Substitutions in a minibinder against a phage tail protein

The target is a tail protein from an unclassified Caudoviricetes phage, possibly just one domain of it.

Target sequence: MKLSDIQPESDLKQLLLSGGITEQIYARGERPSSSLPKEFIDIALNGSINRQTTDRGIYRCIVSLTINVALKANDSINTTRESILFKKVEDIIEGSGRFFTTPNNTVFYGKSITAGYSSTVINIGYNIY

Starting design: SREEILEEFERLLKEMEESGKSSDEVIEAFERSYSVYWDAEDEGNEELADRFARAMLKFKELL

Predicted structure:
């Protein structure tokens, strides 16, 4: 397997779509230049793709996933919606066998990353065969 | 209708409160109610938005 064949962001996006996520999912470079939807998911490779030294066909990486929900007057409703989306994503990831939310992956709730949105960030491990 | 969406959500919230457990049905009702809440806020319909917000906050309390 060549490094150029490895598409972690696209792979995660396709998993979530096939798992039934209907919110817009943007891999790196896919964000529109115009208005963003009220709810969307960003996916980006976090750091490097590491070859496993004992098996030439196995790579590992971390993919950051950010759930974004447009702010409303009531922050409690926003964070509740984020939690529901997070649980849907987590269930799909845990069912995949290749992506995982291990204890080494940190989840950050309620961050302000995109102006006008409340965000939940999770780092997701990926084993690539 | 919007009123029917709220009534169904409130009914499912009462069931959730009595059982102590959430269900796929009440989560789906929350999602429909969230959509109405969003539209009501965008329309400037504060009374409708407040009615839905109170129900959604009850859902959060019961989680």
């Amino acid at each position: 397997m060549k490094l150029s064949d490895i598409q972690p962001e696209s792979d995660l996006k396709q998993l979530l779509l096939s798992g039934g996520i209907t919110e817009q999912i943007y891999a790196r470079g896919e964000r529109p230049s115009s208005s963003l939807p009220k709810e969307f998911i960003d996916i980006a490779l976090n750091g490097s793709i590491n070859r496993q030294t004992t098996d030439r066909g196995i790579y590992r990486c971390i993919v950051s996933l950010t759930i974004n929900v447009a702010l409303k007057a009531n922050d409690s409703i926003n964070t509740t919606r984020e939690s529901i989306l997070f649980k849907k994503v987590e269930d799909i990831i845990e069912g995949s066998g290749r992506f995982f939310t291990t204890p080494n992956n940190t989840v950050f709730y309620g961050k302000s990353i995109t102006a006008g949105y409340s965000s939940t960030v999770i780092n997701i491990g990926y084993n690539i065969y | 209708s919007r009123e029917e969406i709220l009534e169904e959500f409130e009914r499912l919230l009462k069931e959730m409160e009595e059982s102590g457990k959430s269900s796929d049905e009440v989560i789906e009702a929350f999602e429909r109610s969230y959509s109405v809440y969003w539209d009501a806020e965008d329309e400037g319909n504060e009374e409708l938005a407040d009615r839905f917000a109170r129900a959604m906050l009850k859902f959060k309390e019961l989680l």

All structures and binding outcomes here are computed predictions, and none comes from an assay.

The 63-residue binder meets the target with its second and third helices. From helix 2, F30 rests on target T80, R81 and I84, while E31 forms salt bridges with target R81 and K88. Binder Y34 lies against target I77 and R81, Y37 against K72 and I77, and W38 against K38, A70 and K72. Binder E41 also touches target K72, and D42 pairs with its charge. From helix 3, M56 meets target I77, L57 meets N74 and I77, F59 meets T80 and I84, and K60 meets S76.

Each round alters the running best, initially this design, and is compared with it. Substitution positions always belong to the binder.

Round 1. Problem: Does F to I at position 30 leave predicted affinity intact? Solution: No, predicted affinity drops. F30 lays a flat ring on target T80, R81 and I84, and with isoleucine the binder has no reliable placement. A shorter, branched side chain probably cannot cover the same surface, although it is still hydrophobic.

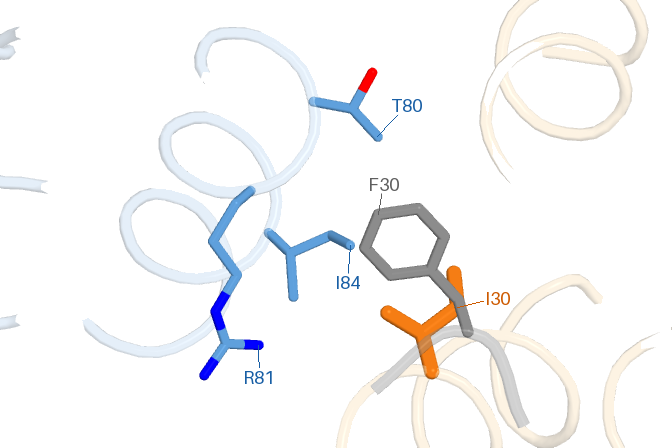
F to I at position 30 beside target T80, R81 and I84, with the old side chain gray, the new one orange and target residues blue. Here and below, any dashes link polar atoms that lie close in one sampled model; only those that persist from model to model count as bonds in the text.

Round 2. Problem: What consequence do F to Y at position 30 and E to Y at position 31 have for binding? Solution: Predicted binding becomes weaker. The pose is now uncertain. Y30 brings a hydroxyl to a largely nonpolar contact, and Y31 lacks the charge that pairs with target R81 and K88. Either could be responsible.

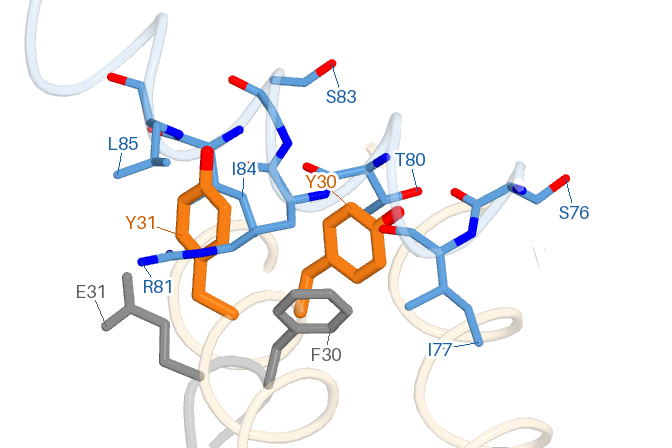
Tyrosines at positions 30 and 31, with target residues including T80, R81 and I84.

Round 3. Problem: Does D to E at position 42 strengthen or weaken the complex? Solution: It weakens the modelled complex. D42 forms a salt bridge with target K72. Glutamate keeps the charge, yet no clear pose emerges, which suggests that the reach or flexibility of the acid matters too.

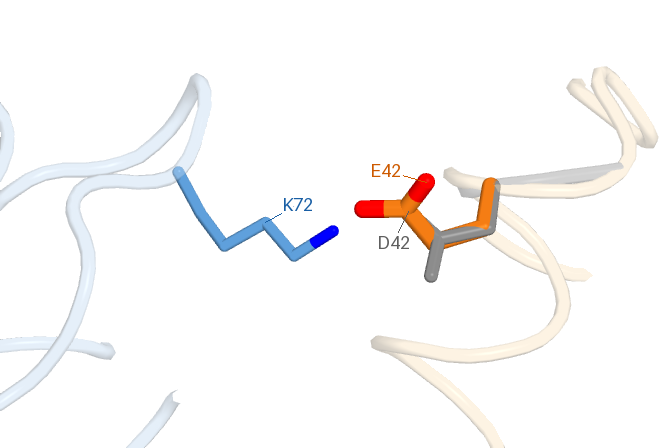
D to E at position 42, with target K72.

Round 4. Problem: Does Y to Q at position 34 improve binding? Solution: No, it makes predicted binding worse. Y34 sits against target I77 and R81, where a ring suits both the hydrocarbon and the flat end of arginine. Narrow, polar glutamine presumably replaces little of that packing, and the binder's position becomes doubtful.

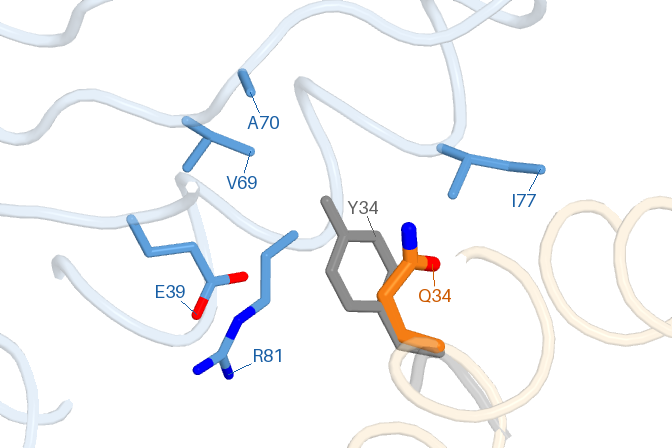
Y to Q at position 34, with target residues including I77 and R81.

Round 5. Problem: Do W to Q at position 38 and K to D at position 60 leave affinity intact? Solution: No, computed affinity falls. The binder gives up the broad ring covering target K38, A70 and K72, and puts a short acid beside target S76. With no dependable pose, the effects cannot be separated.

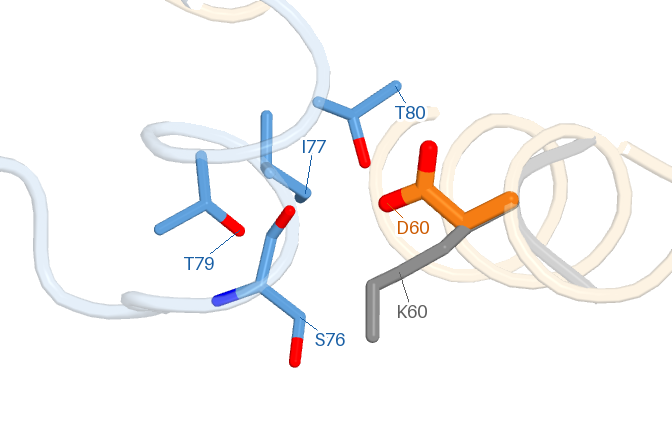
K to D at position 60, with target S76, I77, T79 and T80.

Round 6. Problem: What consequence does W to F at position 38 have for binding? Solution: Binding is predicted to become weaker. Phenylalanine is still aromatic, but the complex loses its definite arrangement. Tryptophan's larger double ring may be needed to span target A70 and the hydrocarbon stems of K38 and K72.

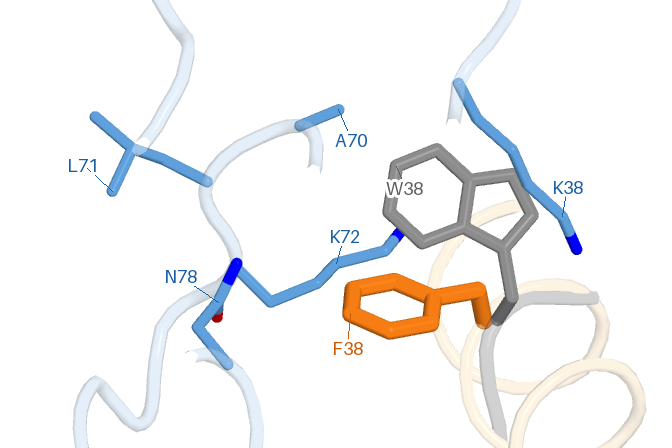
W to F at position 38, with target residues including K38, A70 and K72.

Round 7. Problem: Do F to L at position 30 and A to M at position 53 strengthen or weaken the complex? Solution: They weaken it in the prediction. The pose cannot be trusted. Leucine removes the ring from target T80, R81 and I84, while methionine adds bulk in helix 3, where A53 only grazes target I77. Lost packing and crowding are both plausible.

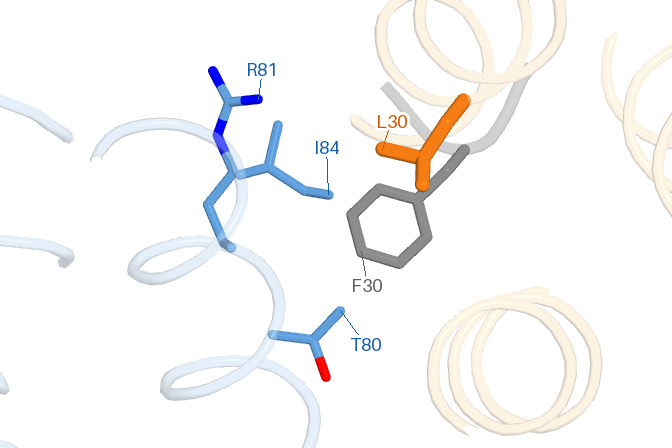
F to L at position 30, with target T80, R81 and I84.

Round 8. Problem: Does E to K at position 31 improve binding? Solution: No, it is expected to make binding worse. E31 pairs with target R81 and K88, and the lysine variant finds no settled position. Putting a positive charge opposite these basic residues probably turns attraction into repulsion.

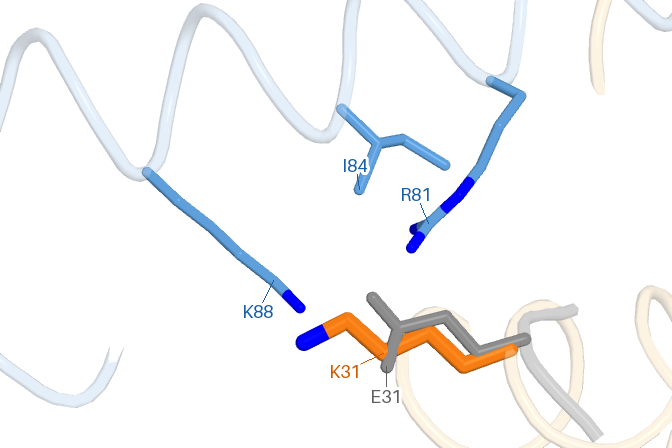
E to K at position 31, with target R81, I84 and K88.

Round 9. Problem: Do F to H at position 30 and E to L at position 41 leave affinity intact? Solution: No, modelled affinity drops. Histidine offers target T80, R81 and I84 a smaller, more polar ring, and leucine removes an acid beside target K72. Either may contribute, and the resulting pose is too uncertain to tell.

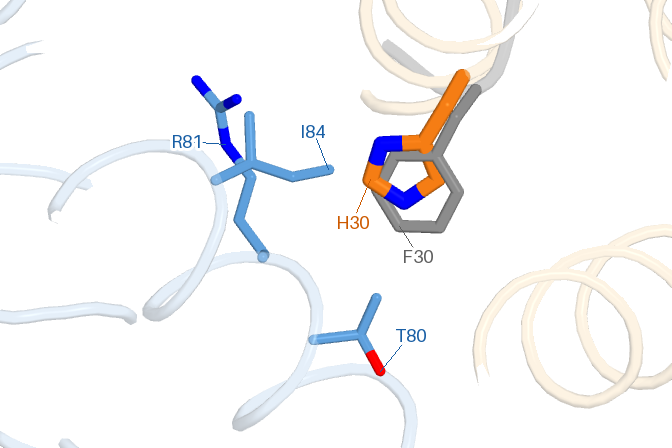
F to H at position 30, with target T80, R81 and I84.

Round 10. Problem: What consequence does E to K at position 15 have for binding? Solution: Essentially none; predicted binding is about the same. Position 15 is in helix 1, and neither residue makes lasting contact with the target, which probably explains why this charge reversal is tolerated. The substitution is not kept.

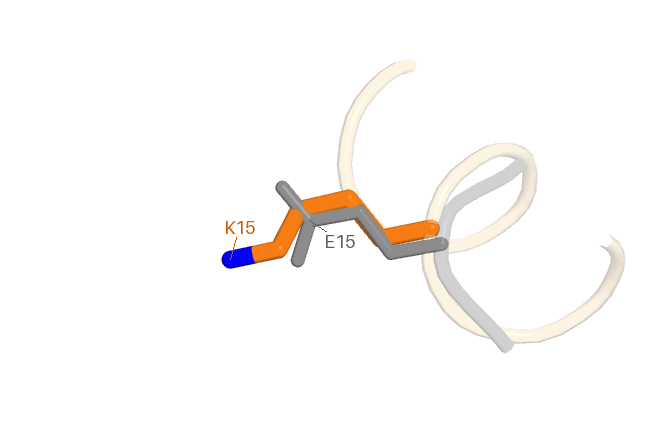
E to K at position 15, with no target residue near enough to draw.

Round 11. Problem: Do F to L at position 30 and E to M at position 31 strengthen or weaken the complex? Solution: They are predicted to weaken it. No convincing pose remains. Both new residues are hydrophobic, but leucine lacks the flat face that meets target T80, R81 and I84, and methionine cannot form salt bridges with R81 and K88. Their separate costs are unknown.

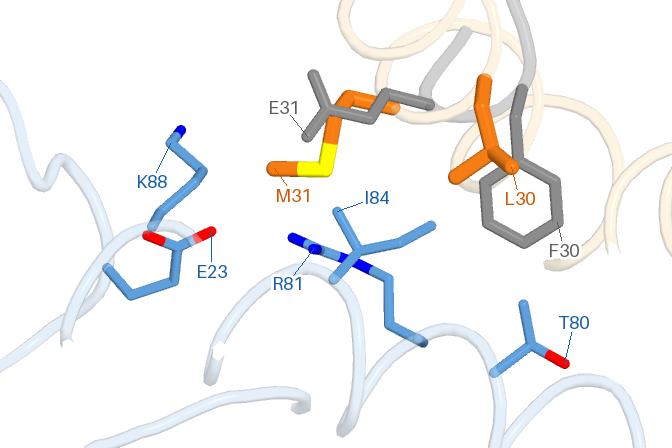
L at position 30 and M at position 31, with target residues including R81, I84 and K88.

Round 12. Problem: Do W to Y at position 38 and K to T at position 60 improve binding? Solution: No, they make computed binding worse. The binder's placement is unclear. Tyrosine may cover target K38, A70 and K72 less fully, consistent with round 6, but threonine also shortens the side chain that reaches target S76.

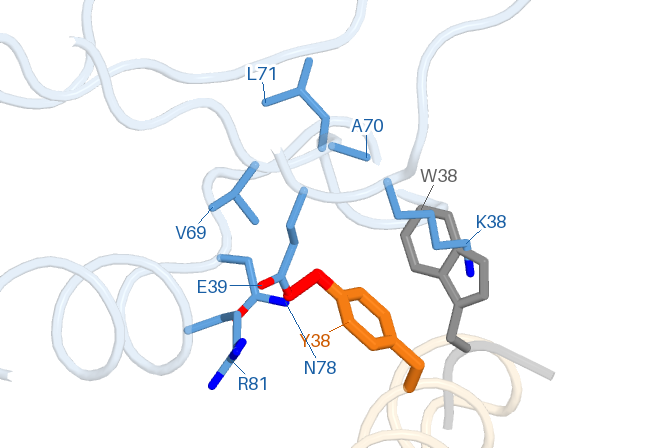
W to Y at position 38, with target residues including K38 and A70.

Round 13. Problem: Do M to I at position 56 and K to R at position 60 leave affinity intact? Solution: Predicted affinity actually increases. In helix 3, I56 keeps methionine's contact with target I77. R60 still lies against target S76, and now hydrogen-bonds to its backbone and to T79. Arginine's broad, donor-rich tip suits these polar groups and offers a likely explanation, though the stiffer isoleucine may also help. Both substitutions enter the running best.

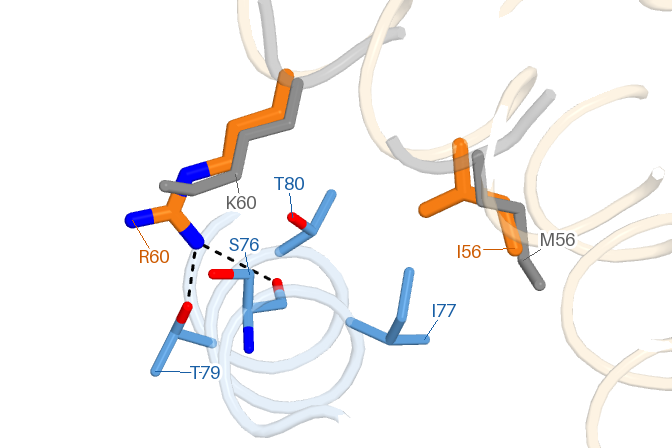
M to I at position 56 and K to R at position 60, with target S76, I77, T79 and T80.

Round 14. Problem: What consequence do R to K at position 11 and W to Q at position 38 have for binding? Solution: Predicted binding becomes much weaker. There is no reliable pose. Binder R11, in helix 1, has no stable target contact, so suspicion falls on losing the ring over target K38, A70 and K72. An indirect effect from position 11 remains possible.

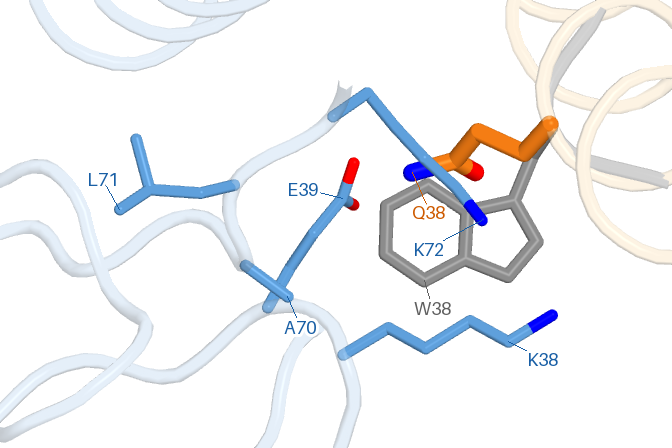
W to Q at position 38, with target residues including K38, A70 and K72.

Round 15. Problem: Does D to W at position 39 strengthen or weaken the complex? Solution: It greatly weakens the modelled complex. In the running best, D39 in helix 2 forms a salt bridge with target K38. Tryptophan removes the charge and adds a bulky ring that may not fit. The pose becomes ambiguous, so the contacts cannot show which matters more.

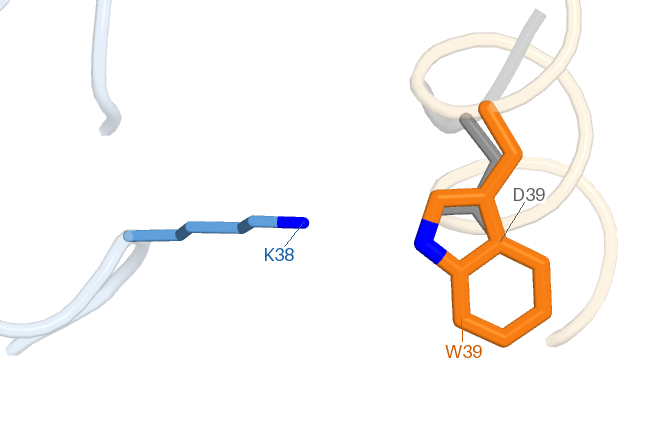
D to W at position 39, with target K38.

Round 16. Problem: Do F to I at position 30 and A to V at position 53 improve binding? Solution: No, they make predicted binding worse. The binder again lacks a firm placement. Round 1 suggests that losing the ring on target T80, R81 and I84 is cause enough, and a larger residue near target I77 does not make up for it.

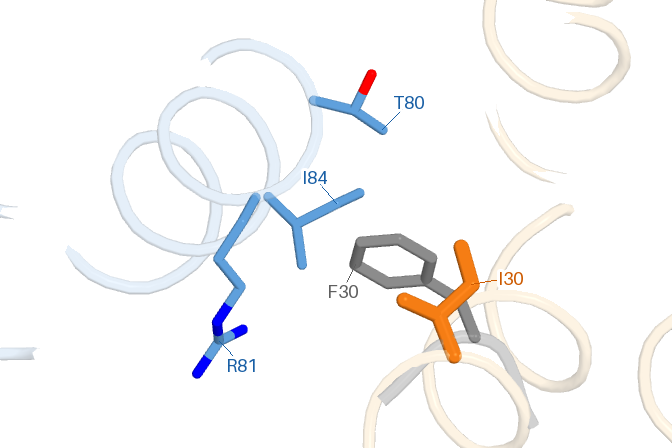
F to I at position 30, with target T80, R81 and I84.

Round 17. Problem: Do D to N at position 42 and F to H at position 59 leave affinity intact? Solution: No, predicted affinity drops sharply. Asparagine removes the charge paired with target K72, while histidine puts a polar ring against target T80 and I84. Both ends of the interface change and the pose is unresolved, so neither can be singled out.

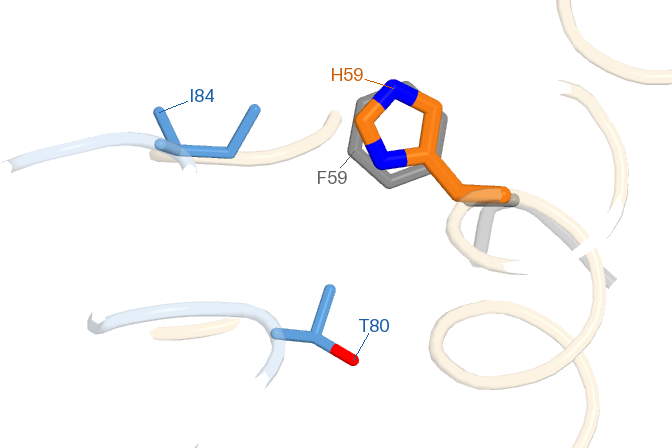
F to H at position 59, with target T80 and I84.

Round 18. Problem: What consequence do E to K at position 31 and R to A at position 60 have for binding? Solution: Computed binding becomes far weaker. No trustworthy pose is found. K31 repeats the charge reversal of round 8 beside target R81 and K88, and A60 cannot make arginine's hydrogen bonds to target S76 and T79. The losses may add up.

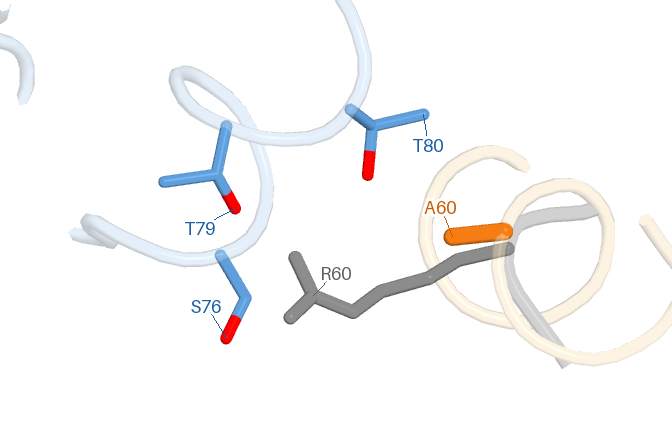
R to A at position 60, with target S76, T79 and T80.

Round 19. Problem: Does Y to W at position 37 strengthen or weaken the complex? Solution: It greatly strengthens the predicted complex. W37 lies on target K72 and I77 as tyrosine does, and its larger ring probably covers them more fully. Nearby, binder Y34 gains packing and a hydrogen bond with target N78, and binder E41 now touches target A73, hinting at a snugger fit. The salt bridge from binder D39 to target K38 disappears, so its loss alone may not explain round 15. W37 joins the running best.

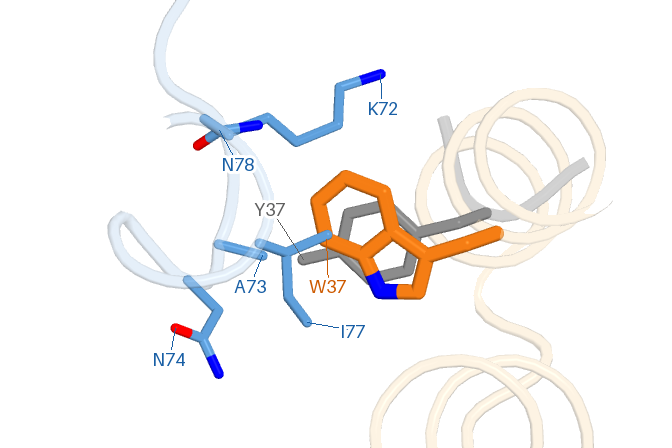
Y to W at position 37, with target K72, A73, N74, I77 and N78.

The best design overall carries Y to W at position 37, M to I at position 56 and K to R at position 60. It is predicted to bind far better than the start, with a confidently modelled interface.

Final design: SREEILEEFERLLKEMEESGKSSDEVIEAFERSYSVWWDAEDEGNEELADRFARAILKFRELL

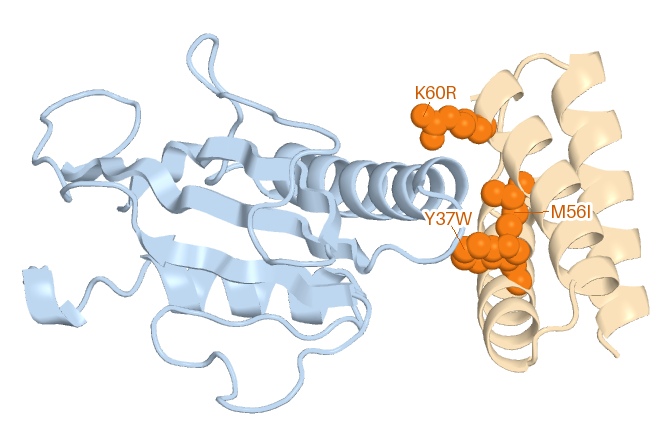
The whole final complex, with the target pale blue, the binder pale orange and side chains that differ from the start as orange spheres.

The predictions favor a binder that covers the target's helical surface at I77, T80, R81 and I84, and the neighboring loop at K72, with large rings. That means phenylalanine at binder position 30, tyrosine at 34, and tryptophan at 37 and 38. Hydrophobic I56, L57 and F59 support this packing, with binder I27 and L63 also touching target I84, although none of these is tested alone.

Around that core, the predictions favor glutamate at binder position 31 for target R81 and K88, and aspartate at 42 for target K72. Arginine at 60, introduced together with I56, hydrogen-bonds in the final design to the target's S76 backbone, T79 and T80.

They argue against shrinking the rings at binder positions 30, 34 and 38, reversing the charge at 31, lengthening the acid at 42, or placing tryptophan at 39.